# Side-chain requirements of a minibinder against a cell division protein

## The target surface

The surface that the binder covers on its target, a cell division protein, combines charged, polar and hydrophobic ground. One helical stretch presents arginine and lysine side chains, loops contribute a leucine, a phenylalanine and several amides, and another helix offers a tyrosine among aliphatic residues. The binder is a 68-residue miniprotein of three helices.

The target sequence, which may be a single domain of the protein, is: MIAKSEYIPEKQDIIWLDFDPSVGREIQKRRPALVVSRREYALQTGFVAVCPITHGQRRLAEKGLLVPVSSDKVDGAVNPFQLYTFDFRMRNAQKITRMDTQCFQKVVQLYQYIFGDT

The starting binder sequence is: SDEIEEVVKEFIEFFKDDLKSPDFIASLIFQFQALIAYLKNGGDPNDPKVKELIELYERLVEVLKELQ

Computed backbone of the complex, before any changes:
Amino acid sequence: MIAKSEYIPEKQDIIWLDFDPSVGREIQKRRPALVVSRREYALQTGFVAVCPITHGQRRLAEKGLLVPVSSDKVDGAVNPFQLYTFDFRMRNAQKITRMDTQCFQKVVQLYQYIFGDT
Amino acid sequence: SDEIEEVVKEFIEFFKDDLKSPDFIASLIFQFQALIAYLKNGGDPNDPKVKELIELYERLVEVLKELQ
Repeated sequence: MIAKSEYIPEKQDIIWLDFDPSVGREIQKRRPALVVSRREYALQTGFVAVCPITHGQRRLAEKGLLVPVSSDKVDGAVNPFQLYTFDFRMRNAQKITRMDTQCFQKVVQLYQYIFGDT
Repeated sequence: SDEIEEVVKEFIEFFKDDLKSPDFIASLIFQFQALIAYLKNGGDPNDPKVKELIELYERLVEVLKELQ
């Protein structure tokens, strides 16, 4: 049961999330990620679909290979080529900010091409 | 161009550990080929930004195929 004050991931949110970096005893890496799934998906399933946000790749972002995050709170770019589905409660999801809509639409357009109907 | 080669090099380095997976290489080739087709069908062929992006994606596909 989710309390009303608990965060439920919503598309276009940029979140902190614990990624499972390895097998065994290694510490999970907590990284920013872009939520691409709807809030209702998270409510119904307990899962979130995300793509990771990476640092220091300004040239790749300028050339359109990564999607820049336009935010003072997060320095980086979205890696749209790696999409993950995670249990957001087990991974300690926490909202940082909301991605700029224009930049988010670039990510959506890529996934619509890959996953869209005719 | 020298700039395209430098960007491709940076892309390969960024993904170097992931590119050990033949499935990931194949996935990237598919995604870039789909993007090239999209740009050629819907983009302005005289827009320098569209031309440059197509050239970059085509070079990435060529390099990724060499890694297979």

In the starting model, binder helix 1 forms salt bridges with target R59 and K63 and extends to N79 and Q82. Helix 2 lies across target F81, Y113 and I114, while helix 3 mainly covers target L65.

All structures and outcomes here are computed rather than measured, with each effect obtained by comparing how predicted interfaces are rated. Every mutant is made from the best design so far, called the current lead, and is judged against it.

## Contacts with target R59 and Y113

The first mutant, E10H in helix 1, comes out behind the starting design in the prediction. Binder E10 lies against target R59 and forms a salt bridge with it, whereas histidine only grazes target R59 and L60. A mostly neutral imidazole is probably a poor substitute for a carboxylate beside arginine, and E10 is retained.

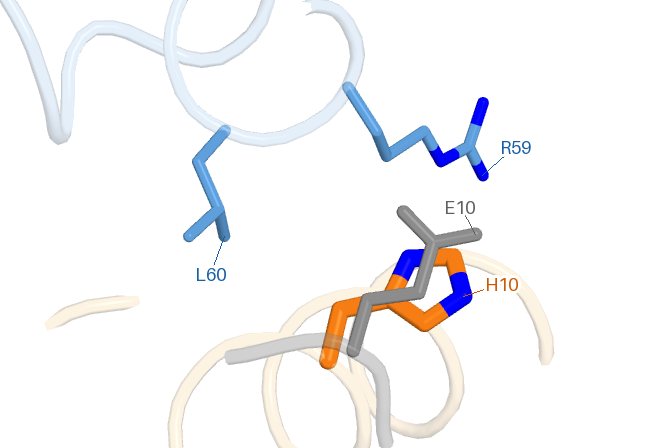
Close-up of E10H with target R59 and L60, showing the old side chain in gray, the new one in orange and target residues in blue. These views use one predicted model apiece and draw its polar contacts as dashes; some don't hold up in repeat predictions, and the text doesn't count them.

Y38H, in helix 2, scores above the starting design and becomes the current lead. The original tyrosine rests against target Y113; histidine preserves that contact and adds a hydrogen bond to the same residue. The gain plausibly comes from a compact ring that can both pack against a tyrosine and act as its polar partner.

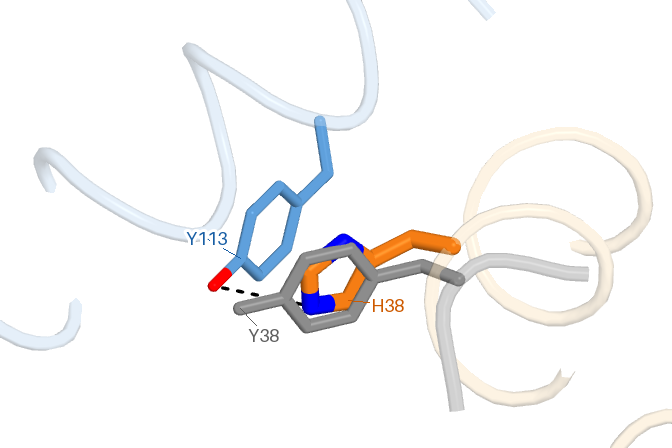
Y38H is shown with target Y113.

## Helix 2 across target F81 and I114

With L28S, the modelled interaction gets much weaker. Binder L28 sits against the ring of target F81, but the serine mutant cannot be placed on the target with confidence, so its contacts are unknown. A short, polar side chain presumably fails to supply the hydrophobic cover that leucine gives the ring.

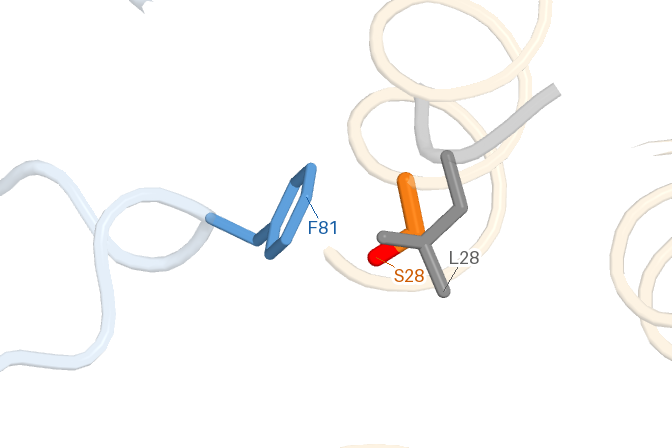
The L28S replacement is drawn with target F81.

The double mutant L28R and F30K falls far behind the current lead in the prediction. Before the change, L28 contacts target F81 and F30 only brushes target I114; afterwards, no reliable binding arrangement emerges. Positive charges facing hydrophobic residues are a likely cause, although the loss cannot be assigned to either replacement alone.

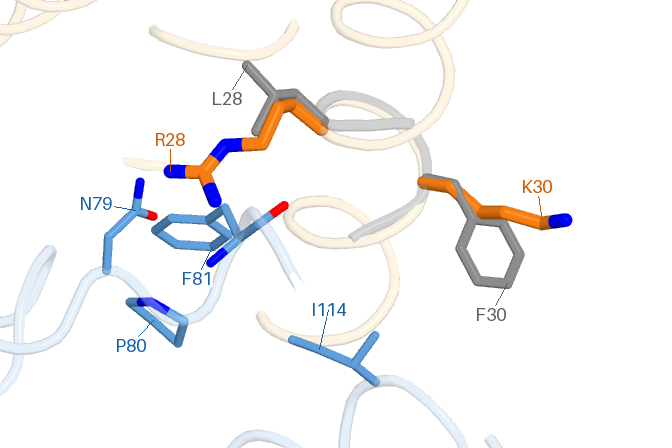
The L28R and F30K mutant is laid onto the earlier design's pose, with target N79, P80, F81 and I114.

L28H is predicted to be very harmful. Like leucine, histidine lies against target F81, and it also forms a hydrogen bond to target N79. Elsewhere, binder L35 gains contact with F81, while binder H38 loses its hydrogen bond to target Y113. The new bond apparently does not repay that loss or the cost of putting a polar ring in a hydrophobic position, so L28 stays.

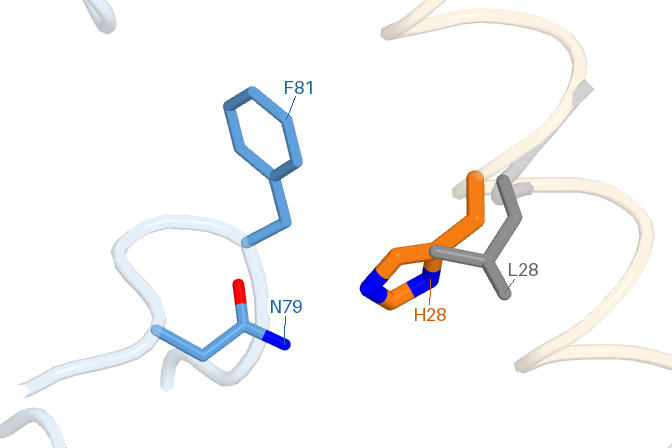
L28H appears with target N79 and F81.

The A34F mutant scores far below the current lead. Binder A34 makes only marginal contact with target Y113 and I114, and phenylalanine, despite its size, merely skims I114. Binder Q31 also loses its contact with target F81. This suggests that the large ring finds no useful seat and disturbs the fit of helix 2.

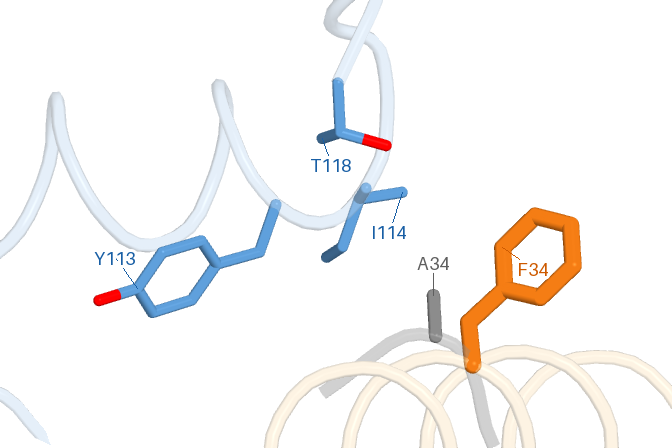
Close-up of A34F with target Y113, I114 and T118.

F32D makes the modelled interaction much weaker. Binder F32 spans target L65 and F81, linking hydrophobic residues from separate loops, and with aspartate the prediction settles on no dependable complex. Exchanging a broad nonpolar ring for a carboxylate, which is costly to remove from water, probably explains the result.

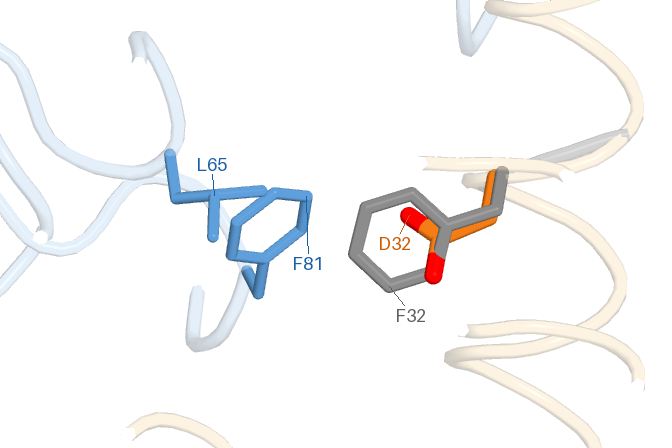
The F32D mutant is superimposed on the earlier design's pose, with target L65 and F81.

## The margins of the interface

D18T, in helix 1, is predicted to be harmless, scoring about level with the current lead. The hydrogen bond from binder D18 to target Q82 gives way to a faint contact, while binder L35 gains packing against target F81. Either the bond contributes little or the new packing offsets its loss. The replacement is not carried forward.

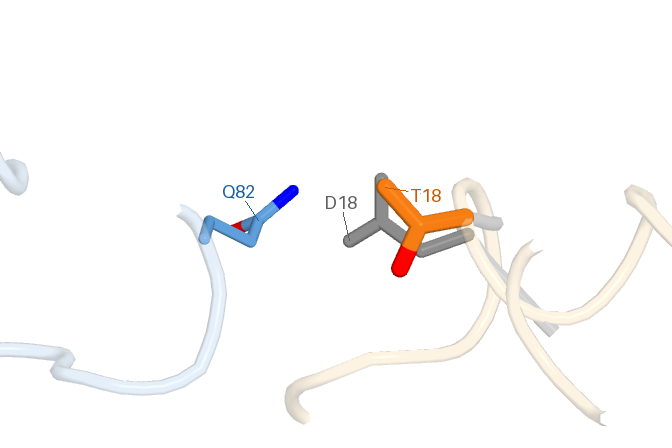
D18T is shown with target Q82.

Back in helix 2, A34V comes out behind in the prediction. Valine presses against target Y113, which alanine scarcely reaches, but binder L60 in helix 3 loses its contact with target L65. Since valine costs less than phenylalanine here, a reasonable inference is that added bulk at position 34 increasingly disturbs packing elsewhere. Alanine remains.

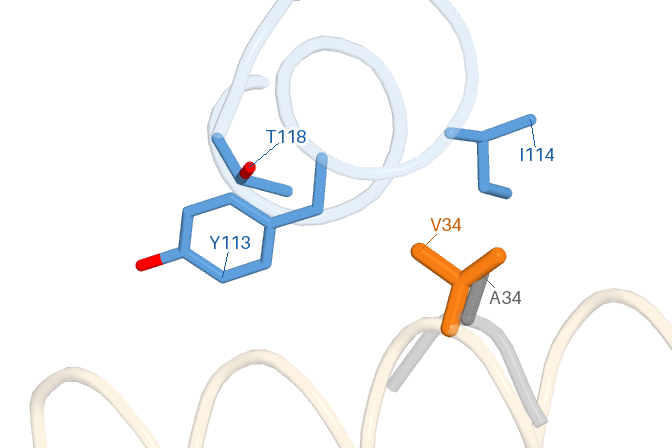
The A34V replacement is drawn with target Y113, I114 and T118.

A mutant combining L39A in helix 2 with K65R in helix 3 scores above the current lead, and both replacements are carried forward alongside Y38H. Neither binder position has a consistent contact with the target, before or after, so the contacts do not explain the gain. An indirect effect on the helical bundle is possible, but the two contributions cannot be separated.

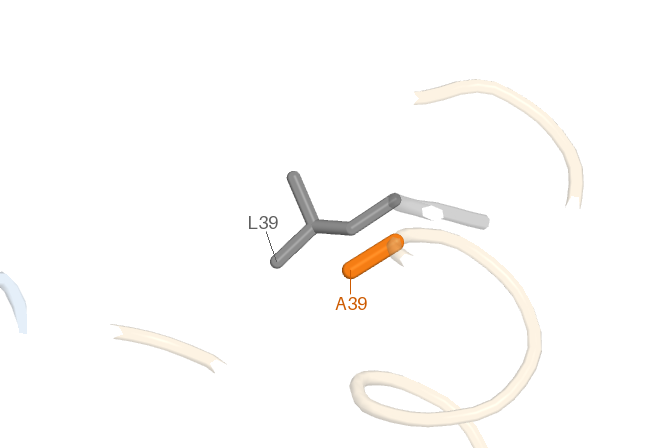
Close-up of L39A, with no target residue near enough to be drawn.

## The hydrophobic patch at target L65 and F81

F32R is predicted to be very harmful to the new lead. The phenylalanine that covers target L65 and F81 is gone, and the mutant's position on the target becomes uncertain. Because aspartate and arginine fare similarly despite opposite charges and different lengths, the likely requirement at position 32 is a nonpolar surface.

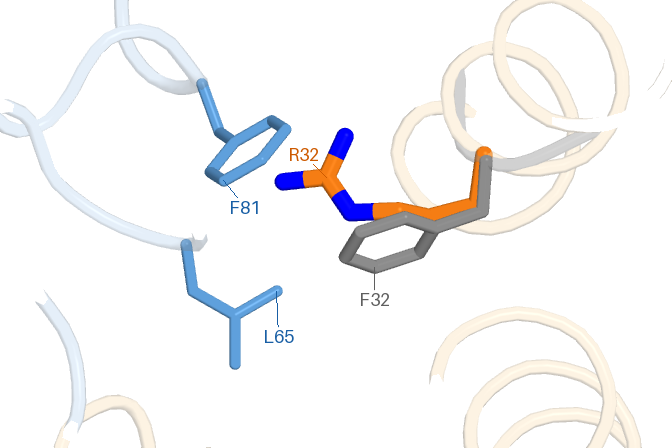
The F32R mutant is laid onto the earlier design's pose, with target L65 and F81.

L28W scores far below the current lead. Leucine fits against target F81, whereas tryptophan yields no trustworthy model of the complex. Tryptophan is largely hydrophobic, so hydrophobicity alone seems insufficient. Taken with the serine, histidine and arginine-containing mutants, this points to a need for both the nonpolar character and the moderate size of leucine.

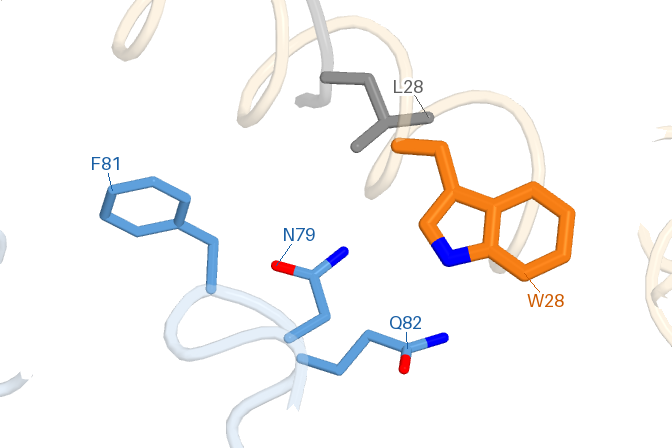
L28W appears with target N79, F81 and Q82.

## The target helix bearing Y113 and I114

The modelled interaction gets weaker with H38W. Tryptophan still lies against target Y113 but lacks the hydrogen bond that binder H38 makes to it. A larger aromatic surface apparently does not compensate, which supports the idea that histidine's advantage lies in the placement of its polar atoms.

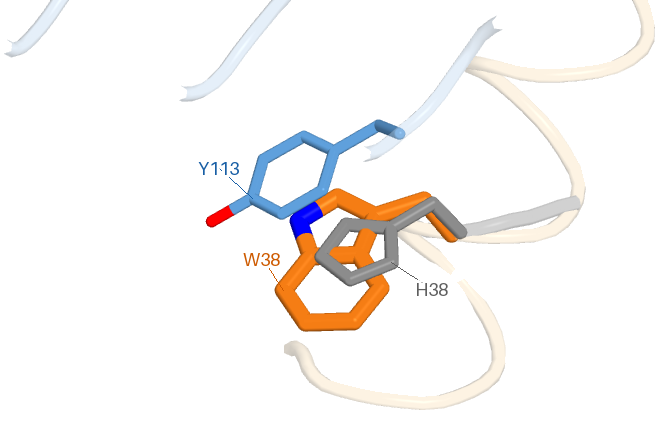
Close-up of H38W with target Y113.

H38Y, which restores the starting residue, comes out far behind the current lead in the prediction. Tyrosine keeps the packing against target Y113, but its hydrogen bond goes to target Q109 instead. Binder A34 gains contact with Y113, and binder L35 trades target Y113 and I114 for L110. The longer side chain seems to shift how the two helices meet. This loss exceeds the earlier gain from Y38H, perhaps because the binder now also carries L39A and K65R.

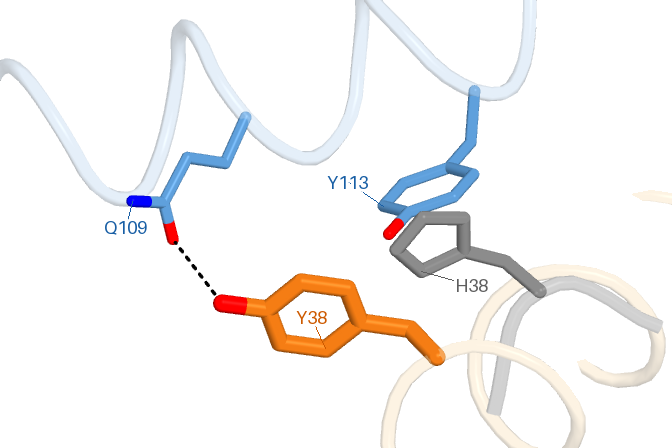
H38Y is shown with target Q109 and Y113.

Q31S, also in helix 2, is predicted to be helpful and joins the current lead. Serine contacts target F81 and I114 just as glutamine does, and binder L35 gains packing against target L110. The shorter side chain may let the helix settle more snugly while removing a flexible amide from hydrophobic surroundings.

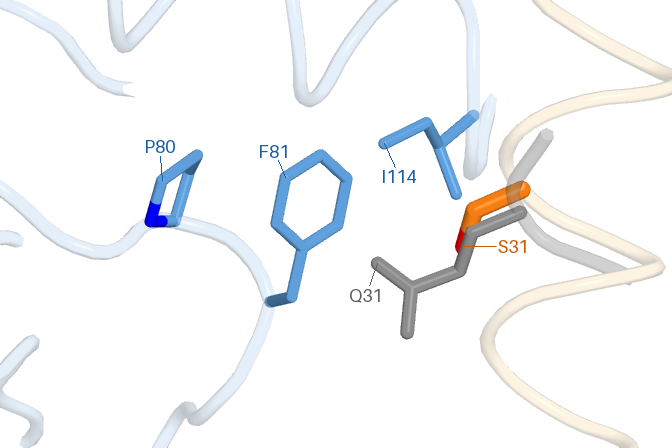
The Q31S replacement is drawn with target P80, F81 and I114.

## The end of helix 2 and the target loop around Q82

G42A leaves the modelled interaction essentially unchanged. Neither glycine nor alanine at this helix 2 position makes lasting contact with the target. Alanine generally suits helices better than glycine does, but no benefit appears here, and the current lead keeps G42.

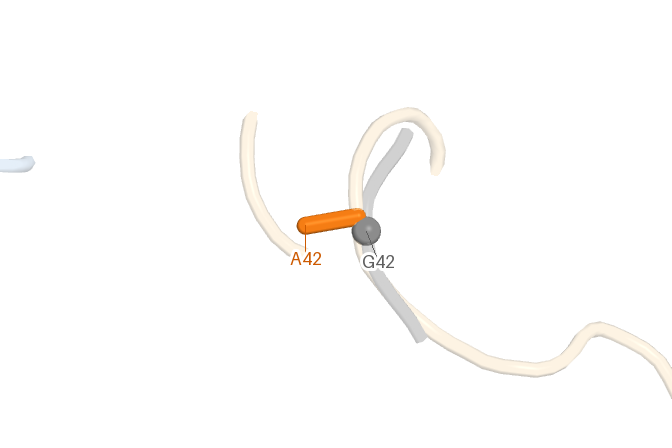
Close-up of G42A, where no target residue lies close enough to be shown.

In helix 1, F15Q scores below the current lead. Binder F15 rests against target N79, F81 and Q82, while glutamine makes only glancing contact with them. Binder F11 gains contact with target L60, and binder F14 with target L66 and N79, without making up the difference. Although this loop carries amides, it appears better served by a broad ring than by another amide, and F15 is retained.

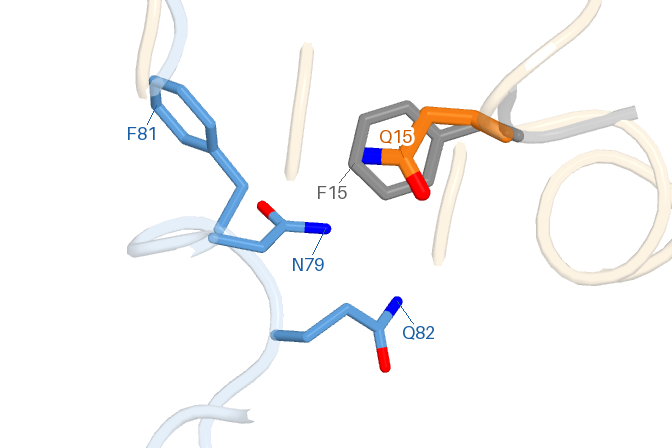
F15Q appears with target N79, F81 and Q82.

## The complete interface

The best design overall carries Q31S, Y38H, L39A and K65R. It scores far above the starting design, and its interface is predicted with confidence.

Its sequence is: SDEIEEVVKEFIEFFKDDLKSPDFIASLIFSFQALIAHAKNGGDPNDPKVKELIELYERLVEVLRELQ

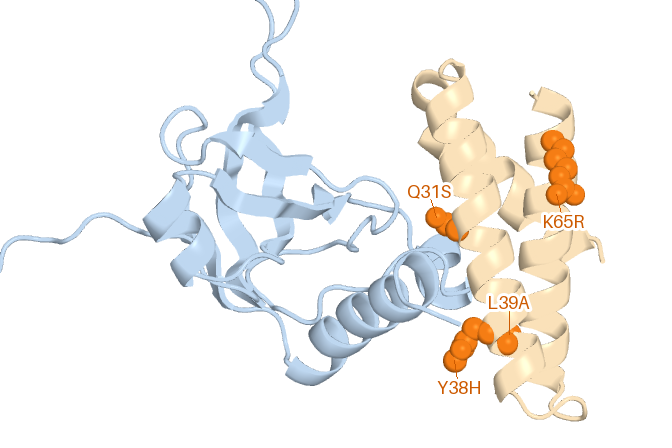
The whole final complex is shown with the target in pale blue, the binder in pale orange and the side chains that differ from the start as orange spheres.

The predictions favor, above all, well-fitted hydrophobic cover for target F81 and L65. Binder L28 and F32 supply it, and every mutant that alters either falls far behind. Polar or charged side chains are best avoided at both positions, as is the bulk of tryptophan at 28. Binder F15 extends this cover along the target loop, where its ring is preferred to glutamine. Binder F11, L56, Y57 and L60 also contact target L65 in the final model, although their importance is untested.

Opposite target L110, Y113 and I114, the predictions favor compact side chains around binder L35, which contacts these residues. Serine is preferred to glutamine at 31, and alanine to valine or phenylalanine at 34. At 38, a histidine that hydrogen-bonds to target Y113 does better than either larger aromatic residue. Binder A39 and R65 are favored as a pair, for reasons the contacts do not reveal.

At the basic patch, the favored design sets binder E6 and E10 against target R59, and binder E3 and E52 against target K63. Of these only E10 is tested, and its salt bridge appears worth keeping, whereas the hydrogen bond from binder D18 seems dispensable. Overall, the predictions favor a binder that keeps its acidic partner for target R59, covers F81 and L65 with nonpolar side chains of suitable size, and avoids extra bulk against the helix bearing Y113.